Researcher: The target is a glutaredoxin family protein from Bacillaceae, and this sequence may be only one domain of it. Glutaredoxins are small proteins that carry out thiol-disulfide exchange.
Target sequence: MNIVVYSHSNCIYCNHQKQWMEENNIEFQEKDIKNDQESYMEFLKIKAPGTPFTIIKTKKTEHQIIGFNKEQLTKLLLQPNRMEQ
The starting binder is an antibody Fv.
Starting VH and VL: VH: DVQLQESGPSLVKPSQTLSLTCSVTGDTKNIFYWSWIRKFPGNRLEYMGFVENDGGTKYNPSLKSRISITRDTSKNQYYLDLNSVTTEDTATYYCANGDLQYWGQGTLVTVSA VL: DIVLTQSPATLSVTPGNSVSLSCRASQSVDILLHWYQQKSHESPRLLIKYIAGLESGIPSRFSGSGSGTDFTLSINSVETEDFGMYFCQQDVNGQVTFGGGTKLEIK

Computed backbone of the complex, before any changes:
């Protein structure tokens, strides 16, 4: 399972999501669109609607989460049936 | 998609409270805060503030003593109250989602004796 | 407050020509600069987000550029439907401000 979060330091909800993920021992790759030009260009290319923008890739599926959607992130990342991810 | 619609009085007298409602329809699961914006005569836009889904607020400092933004999740509505209005509060008032992608159609409020 | 200064205040153009609209910030807004169009009797419409990100459904003749404090909205080959007001907007630390607007009108 691969988790990528597009974020920047001036994004309040990005900071809340990263803190929530760390508190729940969820490993993720941060792509800082402010300080990393490659991440910024990726963010535009994928037409992300805003930040935070989270992509969760499994062997079978890809999920794109817009904003700090705690309910959806909990369902995808903290539910017992994610073993196949 | 999300649709927003402002409602409230079109005429308010000086010193009264301006009260507006924003009614929201559609899929709001990815929308976490809700904003009020106003446009003055002469095309100047002013961001007024927002309310989060949990009730947290942030207001434009120029309005901080007069503004209140609240919500009722059971009705999919949020509200603007602006106290002690003057003729300088005459504007078209918009509600929008927090990232300002979805806007209501706007409602003109005139403050006049 | 971060002040956004737009210039020119009014821009007259014959359809088919290209234009550039300027937005200057009083301090750096990094990538947090967005552009809106507002036609008469309509609500603002998001065109460009994060300097250069074209919003879904917006024609490709619109583009954004710039960095830090100096930003440009470009319209290649202006069409009659493009006339109206254009605003820049920043949201550093959630403290939203708008520019004063540029009116794009037919020459």
């Amino acid at each position: 399972m691969n988790i990528v979060v597009y974020s920047h330091s001036n994004c309040i909800y990005c900071n809340h999501q990263k803190q929530w993920m760390e508190e729940n021992n969820i490993e993720f790759q941060e792509k800082d669109i402010k300080n990393d030009q490659e991440s910024y260009m990726e963010f535009l290319k994928i037409k992300a609607p805003g930040t935070p923008f989270t992509i969760i890739k499994t062997k079978k599926t890809e999920h794109q989460i817009i904003g700090f959607n705690k309910e959806q992130l909990t369902k995808l990342l903290l539910q017992p049936n994610r073993m196949e991810q | 998609d999300v649709q927003l619609q402002e409602s409230g009085p079109s005429l308010v007298k000086p010193s009264q409270t301006l009260s507006l409602t924003c009614s929201v329809t559609g899929d709001t699961k990815n929308i976490f805060y809700w904003s009020w914006i106003r446009k003055f005569p002469g095309n100047r836009l002013e961001y007024m503030g927002f309310v989060e889904n949990d009730g947290g607020t942030k207001y434009n400092p120029s309005l901080k003593s007069r503004i209140s933004i609240t919500r009722d999740t059971s009705k999919n509505q949020y509200y603007l109250d602006l106290n002690s209005v003057t003729t300088e509060d005459t504007a078209t008032y918009y509600c929008a989602n927090g990232d300002l992608q979805y806007w209501g159609q706007g409602t003109l409020v005139t403050v006049s004796a | 407050d971060i002040v956004l200064t737009q210039s020119p205040a009014t821009l007259s153009v014959t359809p088919g020509n290209s234009v550039s609209l300027s937005c200057r910030a009083s301090q750096s807004v990094d990538i947090l600069l967005h552009w809106y169009q507002q036609k008469s009797h309509e609500s603002p419409r998001l065109l460009i987000k994060y300097i250069a990100g074209l919003e879904s459904g917006i024609p490709s003749r619109f583009s954004g550029s710039g960095s830090g404090t100096d930003f440009t909205l470009s319209i290649n080959s202006v069409e009659t439907e493009d006339f109206g007001m254009y605003f820049c907007q920043q949201d550093v630390n959630g403290q939203v401000t708008f520019g004063g607007g540029t009116k794009l009108e037919i020459k």
Which part of the target does it sit on?

Modeller: A patch built from several segments. One is the loop H8 to C11, running into the helix that holds I12 and Y13. Beside it lie I33 and K34, the helix face of Y40, F43 and L44, the loop K47 to T51, and the stretch from I66 to N69. So the site mixes greasy side chains, exposed backbone and some positive charge. VH covers Y13 and I66 to N69: N30, F32 and Y33 of CDR-H1 lie there, and E52 of CDR-H2 hydrogen-bonds to Y13. VL covers the rest, with D30 in a salt bridge to K34, I31 against I33 and Y40, L32 against H8 and N10, K49 at P49, and Y50 over F43 and G50. Numbering simply counts along each chain.

Researcher: And how far can we trust the outcomes?

Modeller: Every structure here, and every gain or loss in binding, is computed; none of it has been measured.

Researcher: Start in CDR-L1. Tell me whether the VL L32Y variant gains or loses affinity for the target.

Modeller: It is predicted to lose affinity, so the starting design remains the best design so far. L32 rests on H8 and N10 of the target. For Y32 the model offers no dependable placement, so its new contacts can't be read. A plausible reason is that tyrosine's extra bulk and hydroxyl suit this spot less well than a compact, greasy leucine.

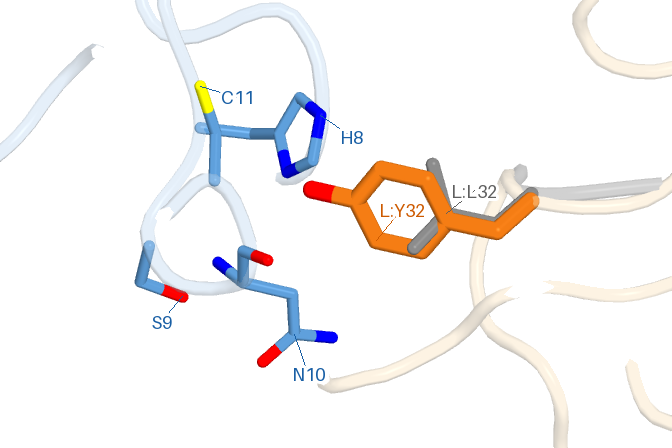
VL L32Y laid onto the earlier design's pose, with the old side chain gray, the new one orange, and target residues H8, S9, N10 and C11 blue. The close-ups each come from a single predicted structure, whose polar contacts are dashed; only those that persist from model to model count as bonds in the text.

Researcher: Now CDR-H2. If we swap in the VH E52S variant, does the binder hold onto the target any differently?

Modeller: Yes, it is predicted to lose hold, and E52 stays. That glutamate both contacts Y13 and hydrogen-bonds to it. S52 has no reliable modelled position. Serine is shorter and uncharged, so it probably can't replace what the glutamate does at Y13.

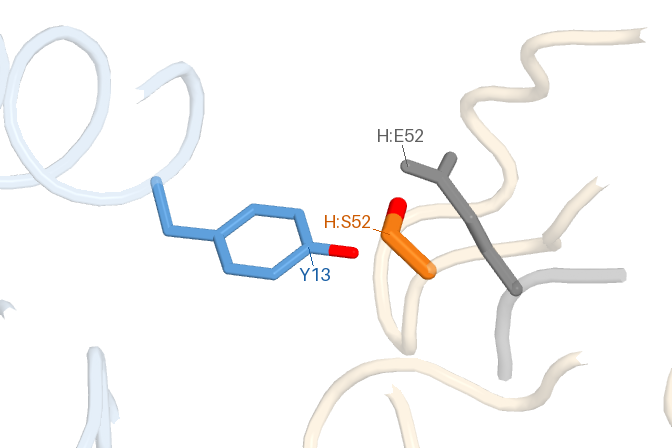
VH E52S beside target residue Y13.

Researcher: Over to CDR-L3. Could VL N93Y cost the binder some of its grip on the target?

Modeller: No, the predicted grip stays about as before, and the swap isn't carried forward. N93 only grazes N10 of the target, while Y93 lies firmly against it. The added aromatic surface seems to bring little benefit against a polar asparagine.

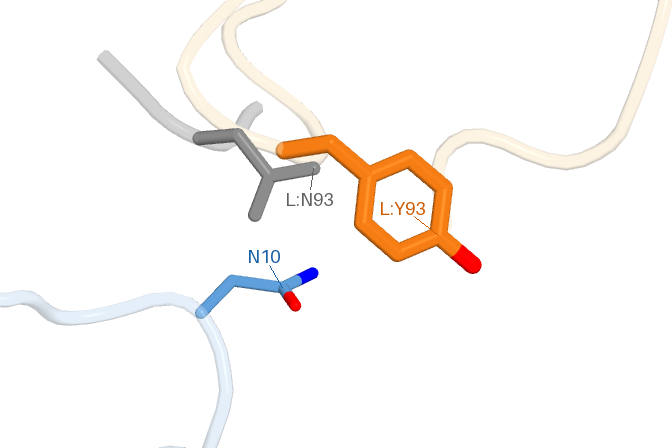
VL N93Y beside target residue N10.

Researcher: In CDR-L2, what does VL G53I do to the strength of the complex?

Modeller: It weakens it, by prediction, so G53 is kept. The glycine just brushes L44 on the target helix, and I53 can't be placed with confidence. Glycine has no side chain, so a branched one here may simply be crowded.

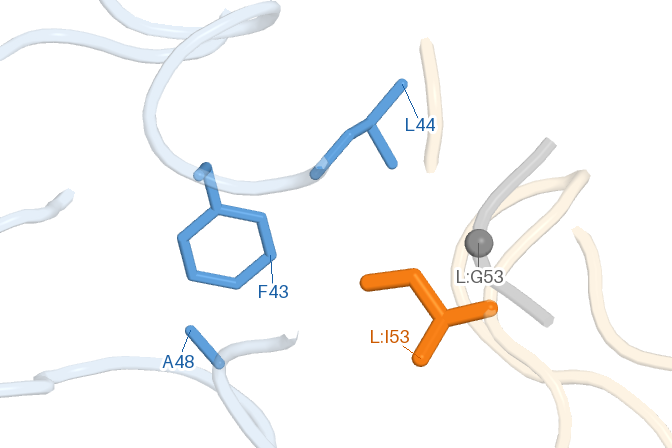
VL G53I near target residues F43, L44 and A48.

Researcher: Suppose someone swapped in VH D99N, in CDR-H3. Would that be an upgrade for binding?

Modeller: Yes, a predicted upgrade, and N99 becomes part of the best design so far. The contacts don't explain it. D99 has no steady partner on the target, and N99 only skims P49. Meanwhile VH F32 loses its contact with F68, and VL K49 loses its hydrogen bond to the backbone of P49. Removing a negative charge may be what helps.

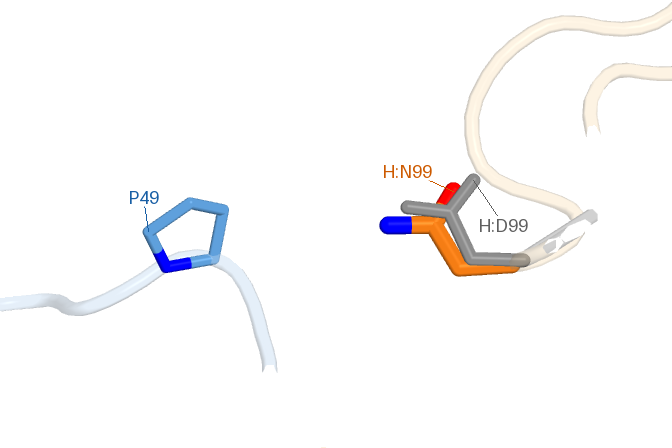
VH D99N near target residue P49.

Researcher: With N99 in place, go to CDR-H1. Tell me whether the VH F32V variant gains or loses affinity for the target.

Modeller: It is predicted to gain affinity, and V32 is carried forward. F32 touches I66 and N69; the smaller V32 keeps only N69. In exchange, the backbone of neighbouring VH K29 now hydrogen-bonds to N69. That new bond may make up for the lost aromatic surface.

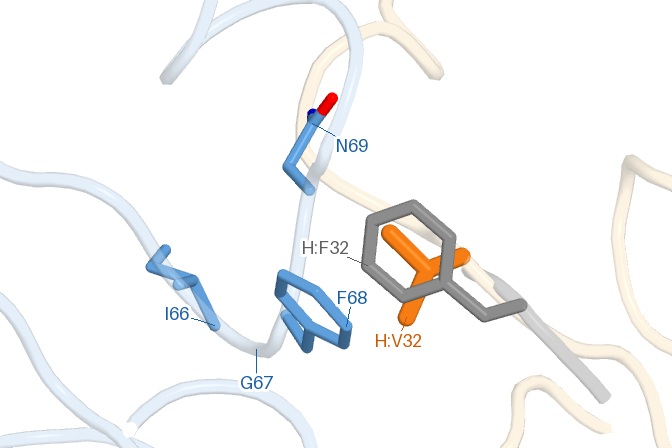
VH F32V near target residues I66, G67, F68 and N69.

Researcher: Back to CDR-L3. If we swap in the VL V92H variant, does the binder hold onto the target any differently?

Modeller: Not really; the prediction is about the same, so V92 remains. V92 lightly touches N10, whereas H92 sits against it and hydrogen-bonds to it. Elsewhere, VL Y50 lets go of I33. The gain and the loss may cancel out.

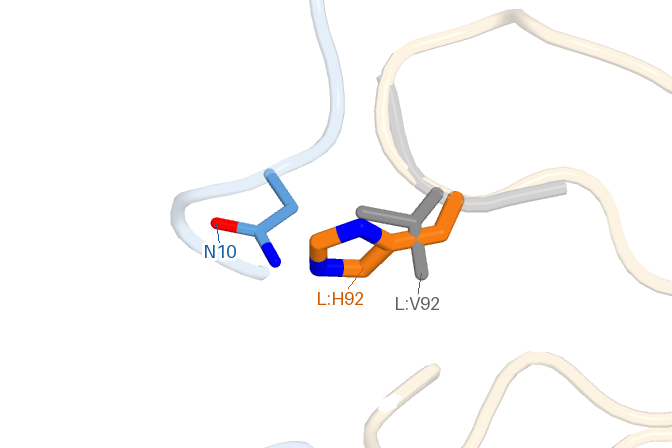
VL V92H beside target residue N10.

Researcher: Y50 keeps coming up. Could VL Y50E cost the binder some of its grip on the target?

Modeller: Yes, the grip is predicted to loosen by a large margin, and Y50 stays. This CDR-L2 tyrosine covers I33, F43 and G50, its side chain hydrogen-bonds to the backbone of T51, and its own backbone hydrogen-bonds to Y40. E50 has no trustworthy pose. A charged side chain is probably a poor substitute for an aromatic ring on this largely greasy surface.

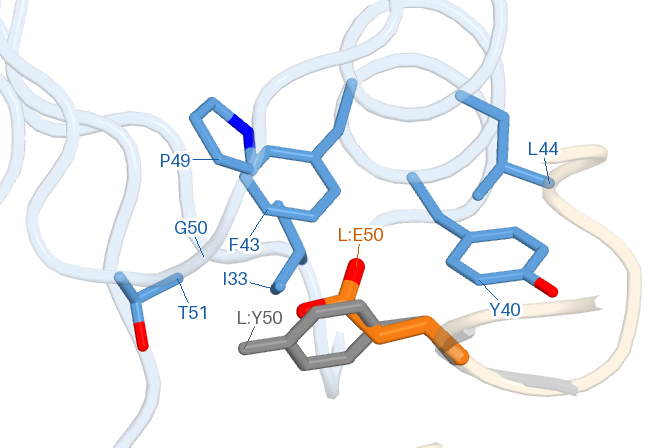
VL Y50E laid onto the earlier design's pose, near target residues I33, Y40, F43, L44, P49, G50 and T51.

Researcher: Return to position 53 with an aromatic. What does VL G53Y do to the strength of the complex?

Modeller: It weakens it severely, according to the model, so the glycine is retained. G53 still has only its slight contact with L44, and Y53 can't be positioned reliably. As with G53I, lack of room is the likely reason.

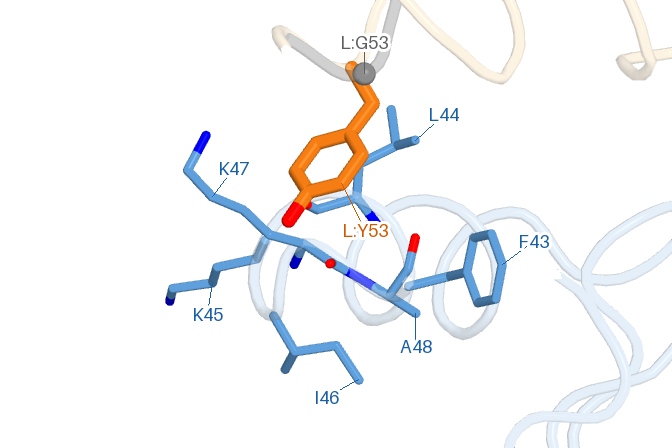
VL G53Y laid onto the earlier design's pose, near target residues F43, L44, K45, I46, K47 and A48.

Researcher: Next door, suppose someone swapped in VL A52L. Would that be an upgrade for binding?

Modeller: Yes, a predicted upgrade, and L52 joins the best design so far. A52 barely reaches Y40 and L44 on the target helix, while L52 lies snugly against both. A larger nonpolar side chain probably suits those greasy partners.

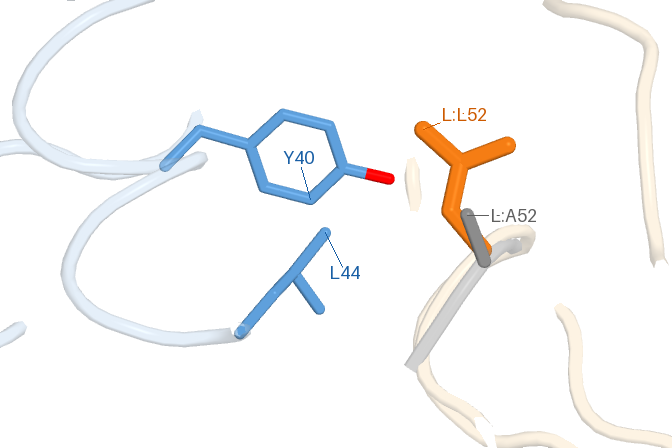
VL A52L near target residues Y40 and L44.

Researcher: Does more bulk also pay in CDR-L1? Tell me whether the VL I31F variant gains or loses affinity for the target.

Modeller: It is predicted to lose affinity, so I31 stays. I31 touches I33 and Y40; F31 reaches those plus H8 and K34. But other contacts disappear: VH F50 with Y13, VL D30 with K34, and VL V92 with N10. The larger ring may disturb its surroundings more than its own contacts repay.

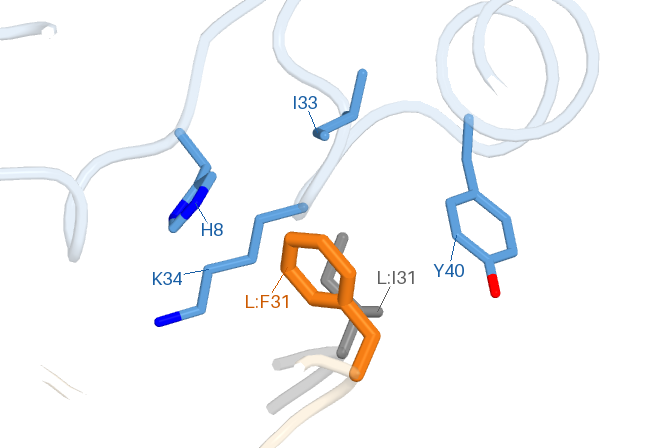
VL I31F near target residues H8, I33, K34 and Y40.

Researcher: If we swap in the VL G94N variant, in CDR-L3, does the binder hold onto the target any differently?

Modeller: Yes, it is predicted to hold on better, and N94 is carried forward. G94 has no steady contact with the target. The side chain of N94 hydrogen-bonds to the backbone of I12 and rests against that residue. A polar side chain likely helps here because it can pair with exposed backbone.

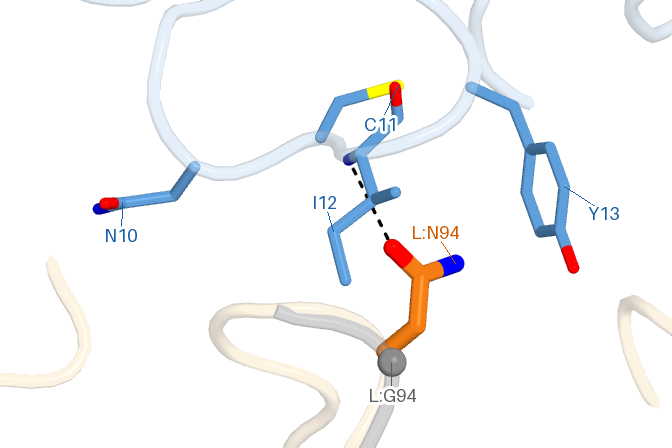
VL G94N near target residues N10, C11, I12 and Y13.

Researcher: Back to CDR-H3. Could VH Q101D cost the binder some of its grip on the target?

Modeller: No, the predicted grip is about as before, and Q101 is kept. Q101 makes no lasting contact with the target, and D101 merely grazes P49. A nonpolar proline probably offers little to a charged side chain.

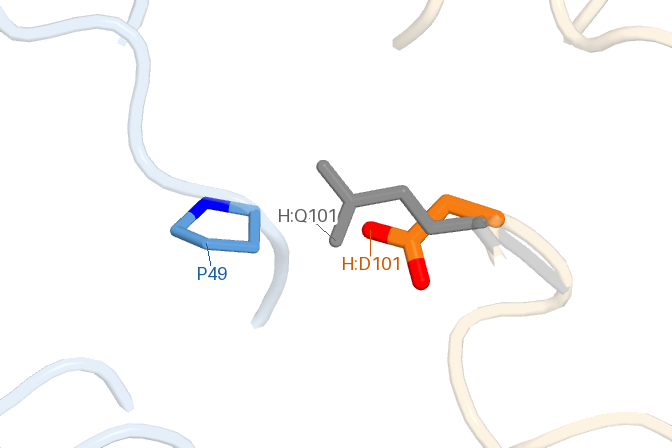
VH Q101D near target residue P49.

Researcher: What does VH F50L, in CDR-H2, do to the strength of the complex?

Modeller: It strengthens it, in the prediction, and L50 enters the best design so far. The contacts don't show why: F50 sits against Y13, and L50 touches it only lightly. A smaller nonpolar side chain is evidently tolerated, but anything beyond that would be a guess.

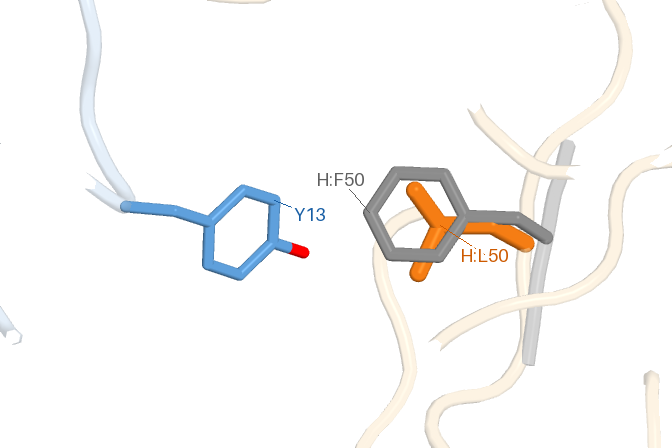
VH F50L beside target residue Y13.

Researcher: Position 99 again, now with a positive charge. Suppose someone swapped in VH N99K. Would that be an upgrade for binding?

Modeller: No, a predicted downgrade, so N99 stays. N99 lightly touches P49, G50 and I66. K99 rests on G50 and hydrogen-bonds to the backbone of T51, which looks like a gain, so the contacts alone don't account for the loss. Since replacing D99 with asparagine was favored too, a neutral side chain may suit this spot better than either charge.

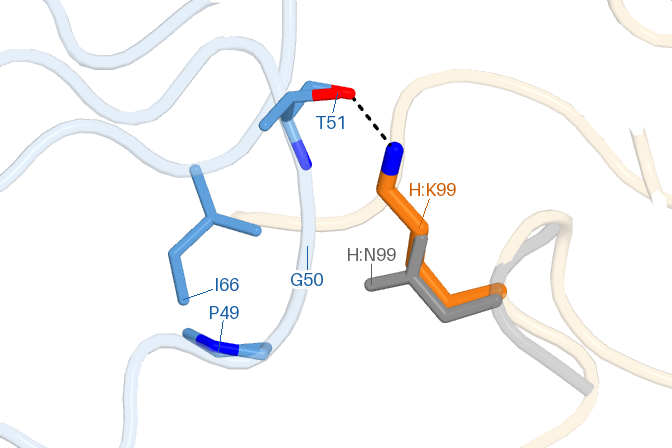
VH N99K near target residues P49, G50, T51 and I66.

Researcher: And position 32 of VL with a charge? Tell me whether the L32K variant gains or loses affinity for the target.

Modeller: It is predicted to lose a great deal of affinity, and L32 stays. The leucine now rests on H8, and K32 has no dependable pose. A positive charge is probably a poor replacement for a nonpolar contact.

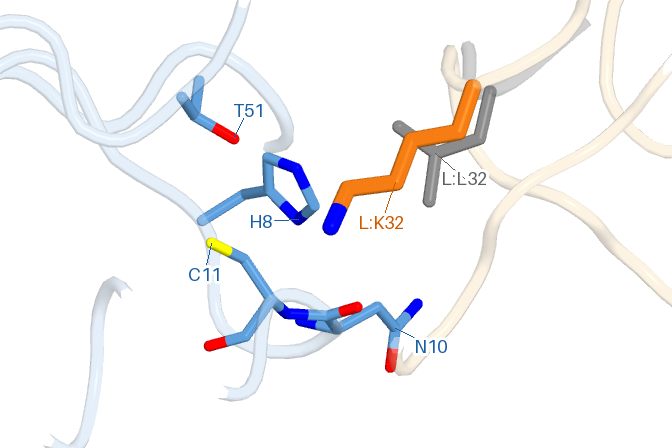
VL L32K laid onto the earlier design's pose, near target residues H8, N10, C11 and T51.

Researcher: One more look at VL Y50. If we swap in the Y50N variant, does the binder hold onto the target any differently?

Modeller: Yes, it is predicted to lose hold badly, and the tyrosine is kept. Y50 covers F43 and G50, with its backbone hydrogen-bonded to Y40. N50 can't be placed with confidence. Asparagine is uncharged, so charge can't be the whole problem with Y50E; losing the broad aromatic ring probably matters in both.

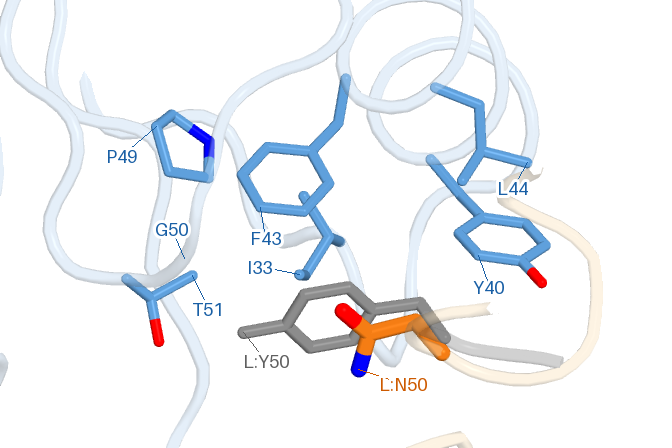
VL Y50N laid onto the earlier design's pose, near target residues I33, Y40, F43, L44, P49, G50 and T51.

Researcher: So where does that leave the best design overall?

Modeller: It carries five swaps: F32V, F50L and D99N in VH, and A52L and G94N in VL. Its predicted binding is far better than the starting design's, and its modelled interface is confident.
Final VH and VL: VH: DVQLQESGPSLVKPSQTLSLTCSVTGDTKNIVYWSWIRKFPGNRLEYMGLVENDGGTKYNPSLKSRISITRDTSKNQYYLDLNSVTTEDTATYYCANGNLQYWGQGTLVTVSA VL: DIVLTQSPATLSVTPGNSVSLSCRASQSVDILLHWYQQKSHESPRLLIKYILGLESGIPSRFSGSGSGTDFTLSINSVETEDFGMYFCQQDVNNQVTFGGGTKLEIK

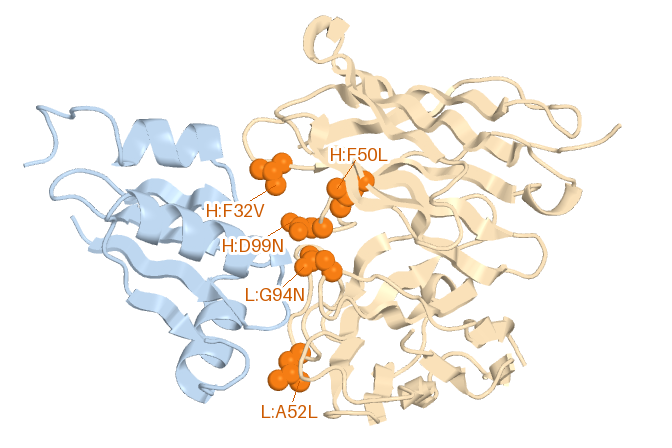
The whole final complex, with the target pale blue, the binder pale orange, and the side chains that differ from the start shown as orange spheres.

Researcher: What does this target want from a binder, then?

Modeller: The predictions favor a greasy, well-fitted VL surface over the Y40 to L44 helix. VL Y50 is central: keep the aromatic ring, since both polar replacements are predicted to be very costly. Beside it, position 52 wants a larger nonpolar side chain such as leucine, while 53 should stay glycine, because both bulkier side chains tried there lose. In CDR-L1, keep L32 against H8 and I31 against I33 and Y40; a polar or larger side chain at 32, or a bigger ring at 31, is disfavored. D30 faces the positive K34, a sensible pairing, though no swap tests it.

At the I12 and Y13 end, VL N94 supplies a side chain that can bond to the target's backbone, and VH E52 keeps its hydrogen bond to Y13, which serine doesn't replace. VH does well with modest nonpolar side chains at 32 and 50, and with a neutral one at 99, though the contacts explain 50 and 99 poorly. VL 92 and 93 and VH 101 look forgiving: the swaps tried there change little. The wider caution is that extra contact isn't enough. I31F and N99K both add contacts and are still predicted to bind less well.